The target is a HigA-family addiction module antidote protein from Chloroflexota. Its binding site combines helical surfaces with neighboring loop residues, and the binder is a 113-residue nanobody.

Target sequence: MATEVFESGPVDAPVHPGEILGEELEARGLSPRELALQMGRPARAIVEIVRCRRAISPTTALDLERVLGVPARLWMNLQAFYSLDMARLRRENTA

Starting nanobody: EVQLVESGGGVVQPGGSLRLSCVASRIKFSLEFMAWYRQTPGNQRDWLATIYEGDETEYADSVKGRFTVSRDNAKNTVYLQMNSLRPEDTALYYCRDIRTPYWGQGTLVTVSS

Predicted complex (target, then binder):
Amino acid sequence: MATEVFESGPVDAPVHPGEILGEELEARGLSPRELALQMGRPARAIVEIVRCRRAISPTTALDLERVLGVPARLWMNLQAFYSLDMARLRRENTA
Amino acid sequence: EVQLVESGGGVVQPGGSLRLSCVASRIKFSLEFMAWYRQTPGNQRDWLATIYEGDETEYADSVKGRFTVSRDNAKNTVYLQMNSLRPEDTALYYCRDIRTPYWGQGTLVTVSS
């Protein structure tokens, strides 16, 4: 009997802004280290964002805008949506 | 699965206009974060414009004043109105739900005499 398997791929899970940044970098042929150098930031900070282990701060968002041409507002909105979605999931899972 | 279908591309002369459409298969489009990008062969994919929740918009300097993004929630569609087209606007144009890492197949715009 075919099971109705619910596909719970990326559409159903909160997407960390680091996944979006990773896609931007890949499309540009730019490594996280190269981006960090252009931003004047430690490579570790950028690598942790791309690996979805660090939030995008307003300062980082402004640097991303300067270097990548993608608005800081876009990055901050992505971070806000992710943080809120994760908080909701944590509350549901602790009930 | 997320399905975004870009259309409206074609061949146009310099100075001409085109309106691109991005149709979403999901009903929840009005709450989405939508953007347009373009890519020429051998080059990186460039951000062009974003329409935010509440219909606020932002544009890359290269297209500001010539391109306008809009949304029609009743049709689950986002539009890119492109005016005063130039040969350098020739590219494959993508729409994207910014909150996901997925891309559509794109629609080709060729600006040539």
């Amino acid at each position: 009997m075919a099971t109705e398997v619910f596909e719970s791929g990326p559409v159903d899970a909160p997407v960390h802004p680091g996944e979006i940044l990773g896609e931007e970098l890949e499309a540009r042929g730019l490594s996280p280290r190269e981006l960090a150098l252009q931003m004047g930031r430690p490579a570790r900070a950028i690598v942790e964002i791309v690996r979805c282990r660090r939030a995008i701060s307003p300062t980082t968002a402004l640097d991303l805008e300067r270097v990548l041409g993608v608005p800081a507002r876009l990055w901050m909105n992505l971070q806000a949506f992710y943080s809120l979605d994760m908080a909701r999931l944590r509350r549901e899972n602790t009930a | 699965e997320v399905q975004l279908v870009e259309s409206g591309g074609g061949v146009v002369q310099p100075g001409g206009s085109l309106r691109l459409s991005c149709v979403a298969s999901r009903i929840k489009f009005s709450l989405e974060f939508m953007a347009w990008y373009r890519q020429t062969p051998g080059n990186q994919r460039d951000w062009l414009a974003t329409i935010y929740e509440g219909d606020e918009t932002e544009y890359a300097d290269s297209v500001k004043g010539r391109f306008t993004v809009s949304r029609d929630n009743a049709k689950n569609t986002v539009y890119l109105q492109m005016n005063s087209l130039r040969p350098e606007d020739t590219a494959l144009y993508y729409c994207r739900d910014i909150r996901t890492p997925y891309w559509g197949q794109g629609t080709l715009v060729t600006v040539s005499s």

Every structure and binding effect described here is computed, not measured. Residues are numbered sequentially along each chain, not by an antibody scheme. Each variant is built on and compared with the reference, the best design up to that point.

## Variant 1

Phe33→Val + Tyr52→Trp + Ile98→Leu + Pro101→Ala alters all three CDR loops. Phe33 rests on target Asn77 and Phe81, Tyr52 on Arg73 and Leu74, and Ile98 on Leu74 and Leu78, while Pro101 only grazes the surface. Tyr52 also hydrogen-bonds to the Leu74 backbone. The result is a predicted affinity loss. No reliable pose emerges, and no single mutation can be blamed.

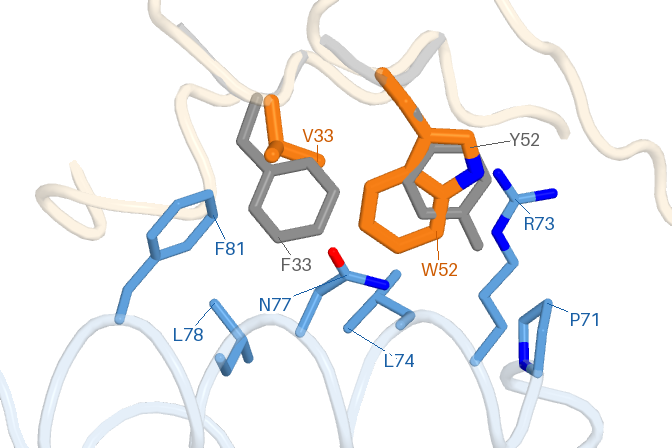
Tyr52→Trp and Phe33→Val are overlaid on the reference pose near target Arg73, Leu74, Asn77 and Phe81, with old side chains gray, new ones orange and target residues blue. Dashes in these pictures mark polar contacts in a single prediction; the text follows the consensus of the predictions, so the two can differ.

## Variant 2

Glu56→Tyr replaces a CDR2 residue that lies against target Arg73 and forms a salt bridge with it. The mutation seems to leave predicted affinity intact and is not kept. Tyrosine retains the packing without the charge pair, so the bridge may be dispensable, or the ring may compensate.

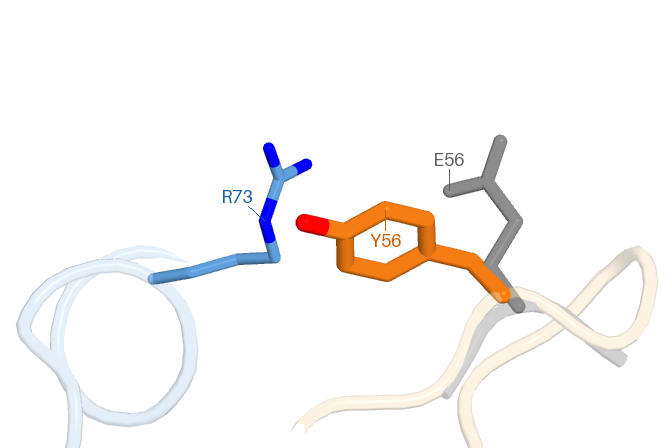
Glu56→Tyr is shown beside target Arg73, with the old binder overlaid on the new pose.

## Variant 3

Arg99→Leu changes a CDR3 residue that rests on target Phe81. It weakens modelled binding. The variant cannot be placed confidently, but a short, branched side chain may be a poor substitute for arginine, whose flat, charged tip suits aromatic rings.

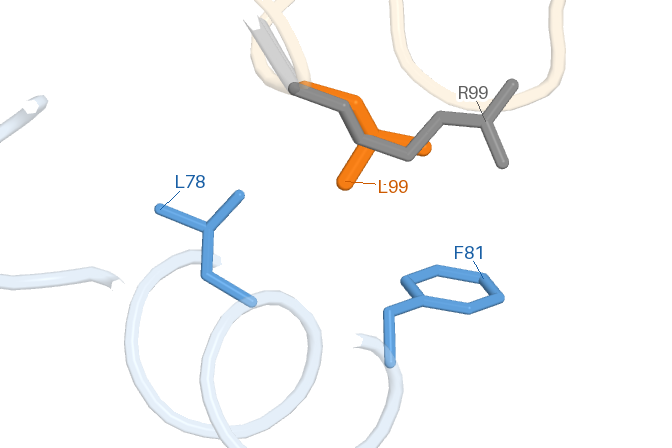
Arg99→Leu is shown with target Leu78 and Phe81.

## Variant 4

Pro101→Leu enlarges a CDR3 residue that skims target Val15, Glu19, Ile20 and Glu23. The prediction suggests little change in affinity, and proline stays. Leucine packs against Val15, Glu19 and Glu23, and binder Arg96 gains a salt bridge to Glu23, while binder Gln44 leaves target Arg28. These changes may offset one another.

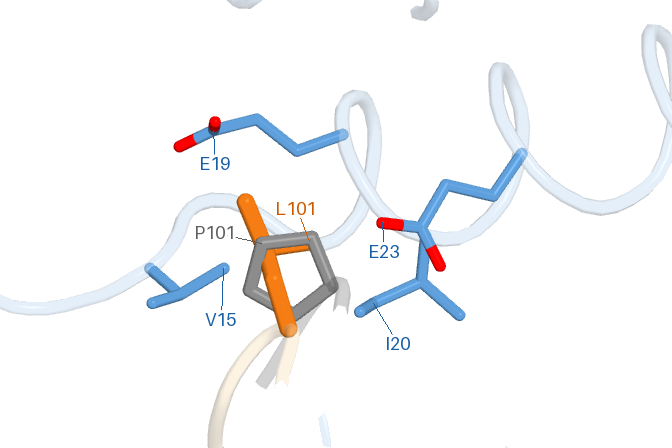
Pro101→Leu is shown with target Val15, Glu19, Ile20 and Glu23.

## Variant 5

Glu58→Leu + Arg99→Met + Thr100→Phe + Pro101→Asp changes CDR2 and CDR3. Glu58 contacts target Pro71 and Arg99 contacts Phe81, whereas the other two touch the target only lightly. Predicted association is strongly disfavored relative to the reference, and no dependable pose results. Removing a positive charge and adding a negative one near target Glu19 and Glu23 could contribute, though neither effect is isolated.

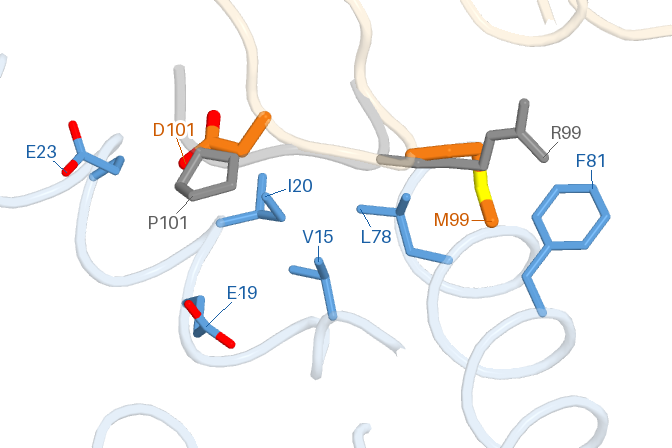
Arg99→Met and Pro101→Asp are overlaid on the reference pose near target Glu19, Glu23, Leu78 and Phe81.

## Variant 6

Glu32→Asp + Phe33→Leu + Glu58→Asp + Ile98→Leu preserves charge while changing shape. In CDR1, Glu32 has no stable partner and Phe33 lies on target Asn77 and Phe81. Glu58 meets target Pro71, and Ile98 meets Leu74 and Leu78. Following these mutations, the target is expected to be bound far better, and this variant becomes the reference.

The pose shifts. Asp32 reaches target Phe81, Leu33 adds Leu78 to the contacts phenylalanine made, Asp58 adds a salt bridge to Arg73, and Leu98 keeps only Leu78. Binder Arg96 gains a bridge to target Glu23. In the framework, Gln44 moves from target Arg28 to Glu26 and Ala27, and Tyr37 loses its packing and hydrogen bond with Glu24. Better hydrophobic fit and new charge pairs plausibly explain the gain, but the credit belongs to the set.

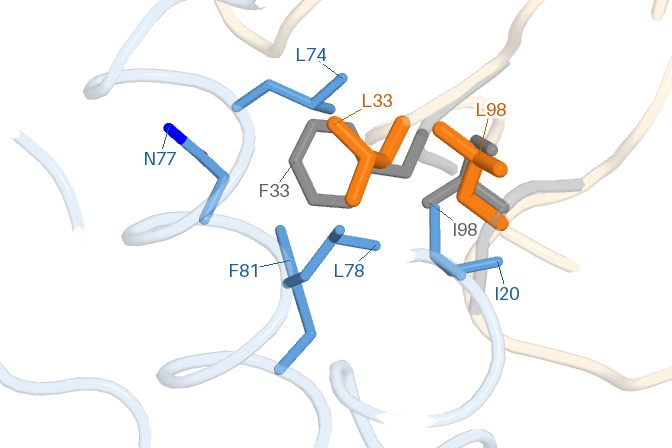
Phe33→Leu and Ile98→Leu are shown near target Leu74, Asn77, Leu78 and Phe81, with the old binder overlaid on the new pose.

## Variant 7

Glu53→Ala trims a CDR2 side chain that brushes target Phe81. The result is parity in predicted affinity, and the reference stands. Alanine makes no lasting contact, suggesting that the glutamate contributes little.

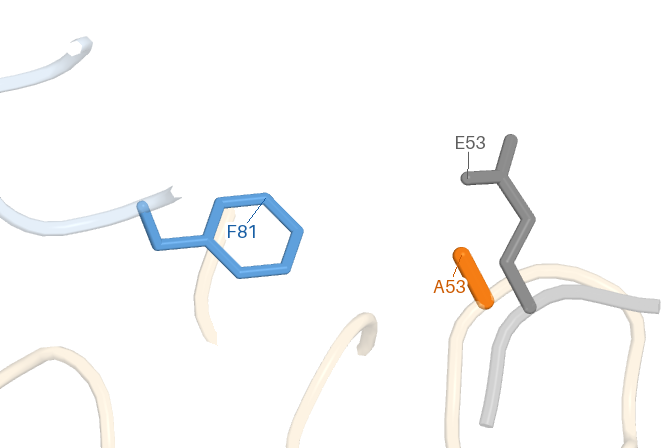
Glu53→Ala is shown with target Phe81.

## Variant 8

Thr100→Arg lengthens a CDR3 residue in faint contact with target Ala13 and Val15. Computed affinity appears essentially unchanged, so threonine remains. Arginine reaches target Val11, but this nonpolar residue offers its charge no partner, which may limit any benefit.

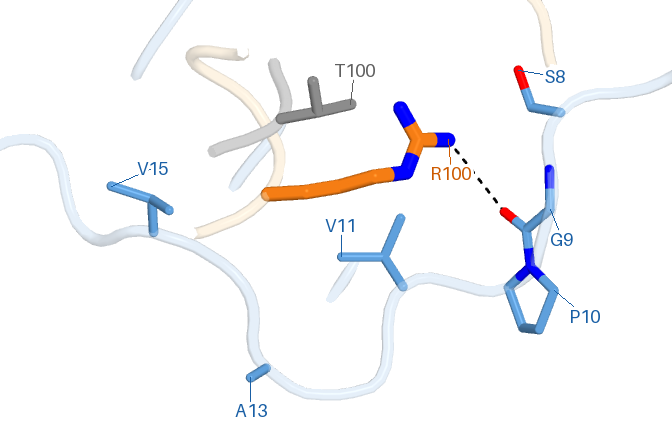
Thr100→Arg is shown along the target loop containing Ser8, Val11, Ala13 and Val15.

## Variant 9

Lys28→Trp + Asp32→Trp + Leu98→Ile + Pro101→Phe adds three aromatic residues and restores the original isoleucine. Lys28 grazes target Phe6 and Glu7, while Asp32 rests on Phe81, Leu98 on Leu78, and Pro101 on Ala13 and Val15. The combination greatly weakens predicted binding. Crowding by the large rings is possible, but there is no trustworthy pose to confirm it.

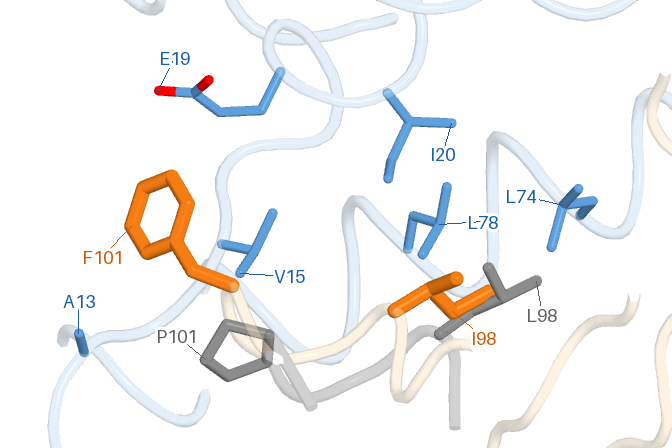
Pro101→Phe and Leu98→Ile are shown with target Ala13, Val15, Leu74 and Leu78.

## Variant 10

Arg99→Met neutralizes a residue that now lies on target Phe81 and forms a salt bridge with Asp85, close to the like charge of Arg88. The prediction flags an affinity loss. Methionine keeps the Phe81 contact but cannot pair with Asp85. Elsewhere, binder Leu98 slips from target Leu78 to Leu74, and contacts with target Glu26 and Val15 lapse. The bridge apparently outweighs any repulsion from Arg88.

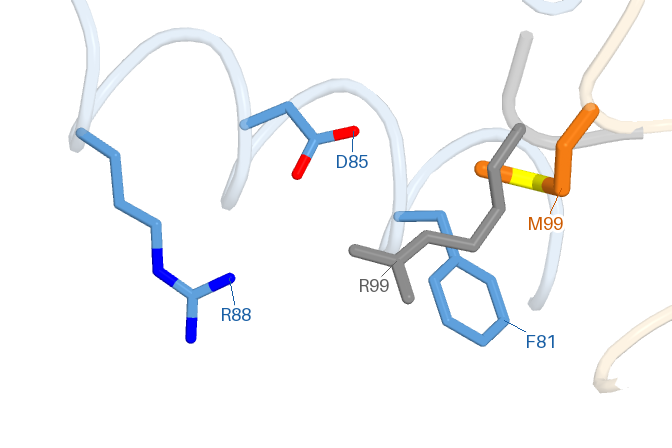
Arg99→Met is shown with target Phe81, Asp85 and Arg88.

## Variant 11

Ile27→Phe + Asp32→Gln + Leu33→Ala + Pro101→Leu mainly alters CDR1. Ile27 skims target Phe6, Asp32 meets Phe81, Leu33 spans Asn77, Leu78 and Phe81, and Pro101 covers Ala13 and Val15. For this binder, modelled association is heavily disfavored relative to the reference.

In a shifted pose, Phe27 and Ala33 have no stable partners and Gln32 scarcely reaches Phe81, although Leu101 packs against target Val15, Glu19 and Ile20. Losing the Leu33 side chain is a likely cause, but it is not tested alone here.

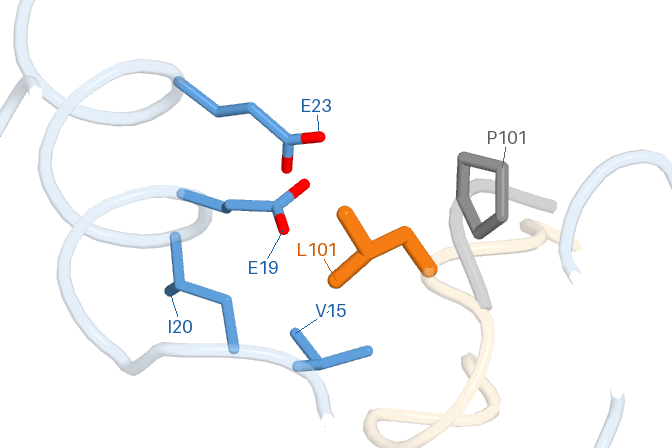
Pro101→Leu is shown near target Val15, Glu19, Ile20 and Glu23, with the old binder overlaid on the new pose.

## Variant 12

Arg26→Lys + Thr50→Val + Thr57→Tyr + Leu98→Met involves every CDR. Arg26 and Thr57 lightly touch target Phe6 and Arg73, respectively, while Thr50 sits on Leu74 and Leu98 on Leu78. After these mutations, the target is expected to be bound less well than by the reference.

Lys26 has no persistent contact, Val50 keeps Leu74, Tyr57 makes a backbone hydrogen bond to Arg73, and Met98 reaches both target leucines. Binder Pro101 loses target Val15. These mixed changes do not clearly explain the decline.

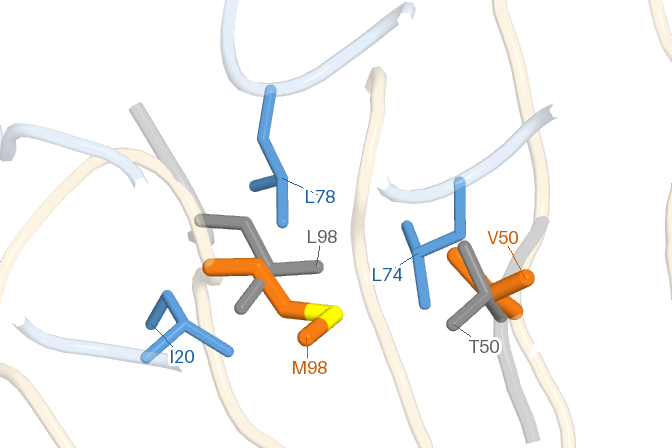
Leu98→Met and Thr50→Val are shown with target Ile20, Leu74 and Leu78.

## Variant 13

Leu33→Ile moves the branch point of the side chain lying across target Asn77, Leu78 and Phe81. The result is a large predicted affinity loss. Isoleucine keeps Asn77 and Phe81 but misses Leu78. Binder Asp32 and Thr50 lose target Phe81 and Leu74, respectively, although binder Leu98 gains Leu74. Because the two isomers are similarly hydrophobic, shape probably decides: branching next to the backbone seems to fit this surface poorly.

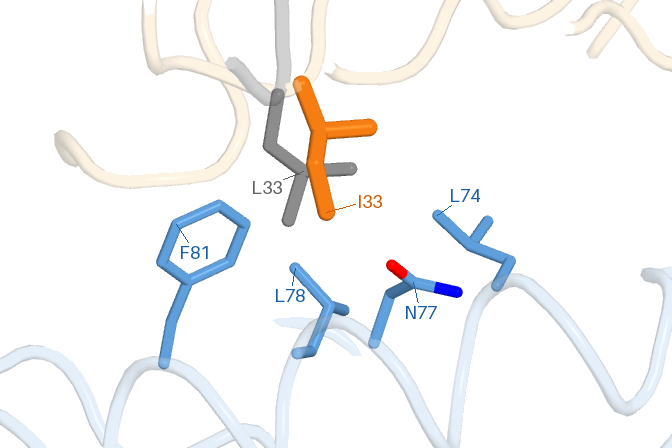
Leu33→Ile is shown with target Leu74, Asn77, Leu78 and Phe81.

## Variant 14

Arg99→His puts a ring in place of the arginine that contacts target Phe81 and pairs with Asp85. It weakens computed binding. Histidine still meets Phe81, but the salt bridge disappears, as does packing by binder Thr50 on target Leu74 and by Pro101 on Val15. Shorter and mostly neutral, histidine probably lacks both the reach and the charge for this position.

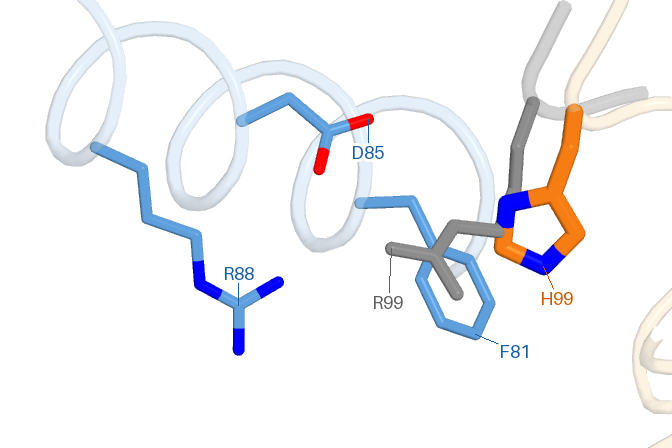
Arg99→His is shown with target Phe81, Asp85 and Arg88.

## Variant 15

Pro101→Gly removes the ring that rests on target Ala13 and Val15. The prediction flags an affinity gain, and this variant becomes the reference. Glycine only brushes Val15, so its own contacts do not explain the improvement. Its backbone freedom may let CDR3 settle with less strain, which leucine, neutral when tried alone, would not allow to the same degree.

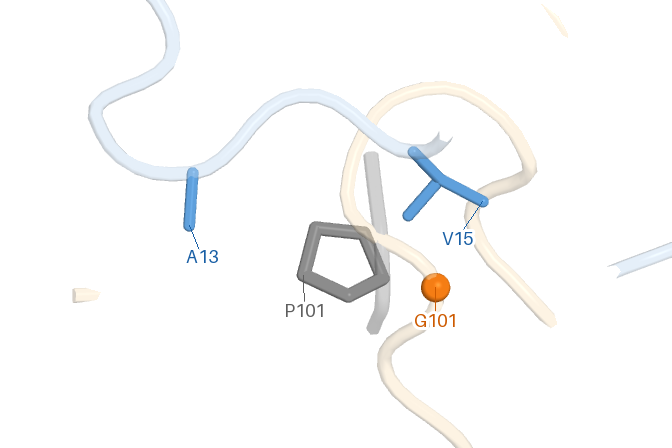
Pro101→Gly is shown with target Ala13 and Val15.

## Variant 16

Phe29→Ser replaces a CDR1 aromatic residue with no stable target contact. Predicted association is on par with the reference, which is retained. Serine is likewise unengaged, and a new hydrogen bond from binder Gln44 to target Glu26 brings no evident benefit.

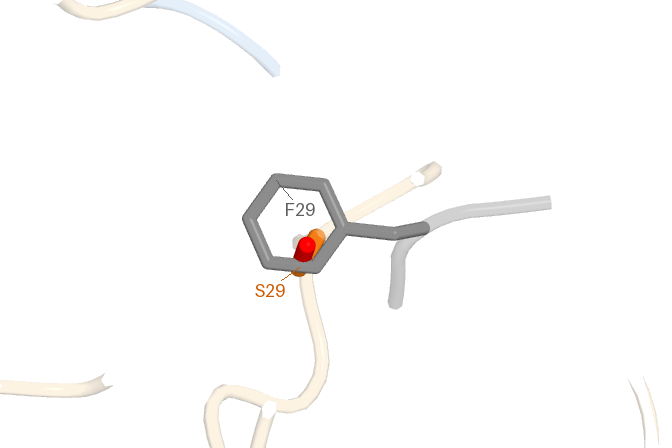
Phe29→Ser is shown with no target residue near enough to draw.

## Variant 17

Lys28→Ile removes a CDR1 charge that now grazes target Ser8. After this mutation, the target is expected to be bound about as well as by the reference, and lysine stays. Isoleucine finds no consistent partner, as befits a peripheral position.

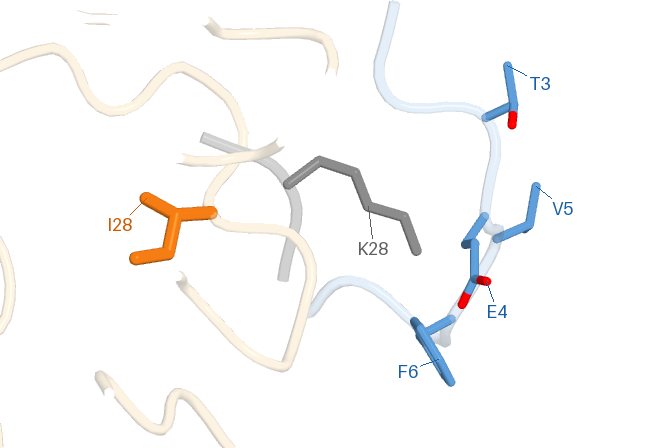
Lys28→Ile is shown with target Thr3, Glu4, Val5 and Phe6.

## Variant 18

Glu56→Gly deletes a side chain that packs and forms a salt bridge with target Arg73. The result is parity in predicted affinity, and the mutation is not adopted. Glycine hardly contacts Arg73. Together with the tyrosine variant, this suggests that the bridge adds little, perhaps because pairing the charges barely repays their removal from water.

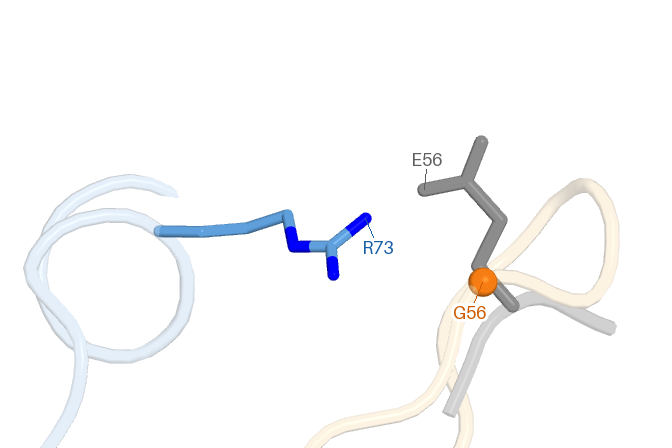
Glu56→Gly is shown with target Arg73.

## Final design

The best design is variant 15, which carries Glu32→Asp + Phe33→Leu + Glu58→Asp + Ile98→Leu + Pro101→Gly. It is predicted to bind far better than the starting nanobody, and its interface is modelled with confidence.

Final sequence: EVQLVESGGGVVQPGGSLRLSCVASRIKFSLDLMAWYRQTPGNQRDWLATIYEGDETDYADSVKGRFTVSRDNAKNTVYLQMNSLRPEDTALYYCRDLRTGYWGQGTLVTVSS

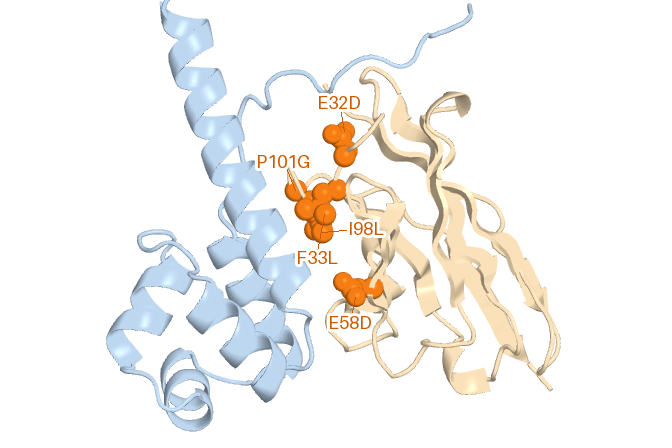
The final complex is shown with the target pale blue, the binder pale orange and side chains that differ from the start as orange spheres.

## What the target wants from a binder

The predictions favor closely fitted packing on target Leu74, Asn77, Leu78 and Phe81. Binder Leu33 is the most shape-sensitive position tested alone, and it shares Leu78 with Leu98. Binder Trp47, Thr50 and Tyr52 cover Leu74, with Tyr52 also hydrogen-bonding to its backbone.

Around this patch, they favor arginine at binder position 99, which in the final model contacts target Val11 and Phe81, pairs with Asp85 and makes a backbone hydrogen bond with Val15. Flexible glycine is preferred at position 101. Binder Asp58 and Arg96 pair with target Arg73 and Glu23, respectively, although neither is tested alone. Binder positions 28, 29, 53, 56 and 100 tolerate the single mutations tried.

The predictions argue against isoleucine at position 33 and against leucine, methionine or histidine at 99. Small residues at 33 and multiple added aromatic rings are also suspect, though that evidence comes only from combined mutations.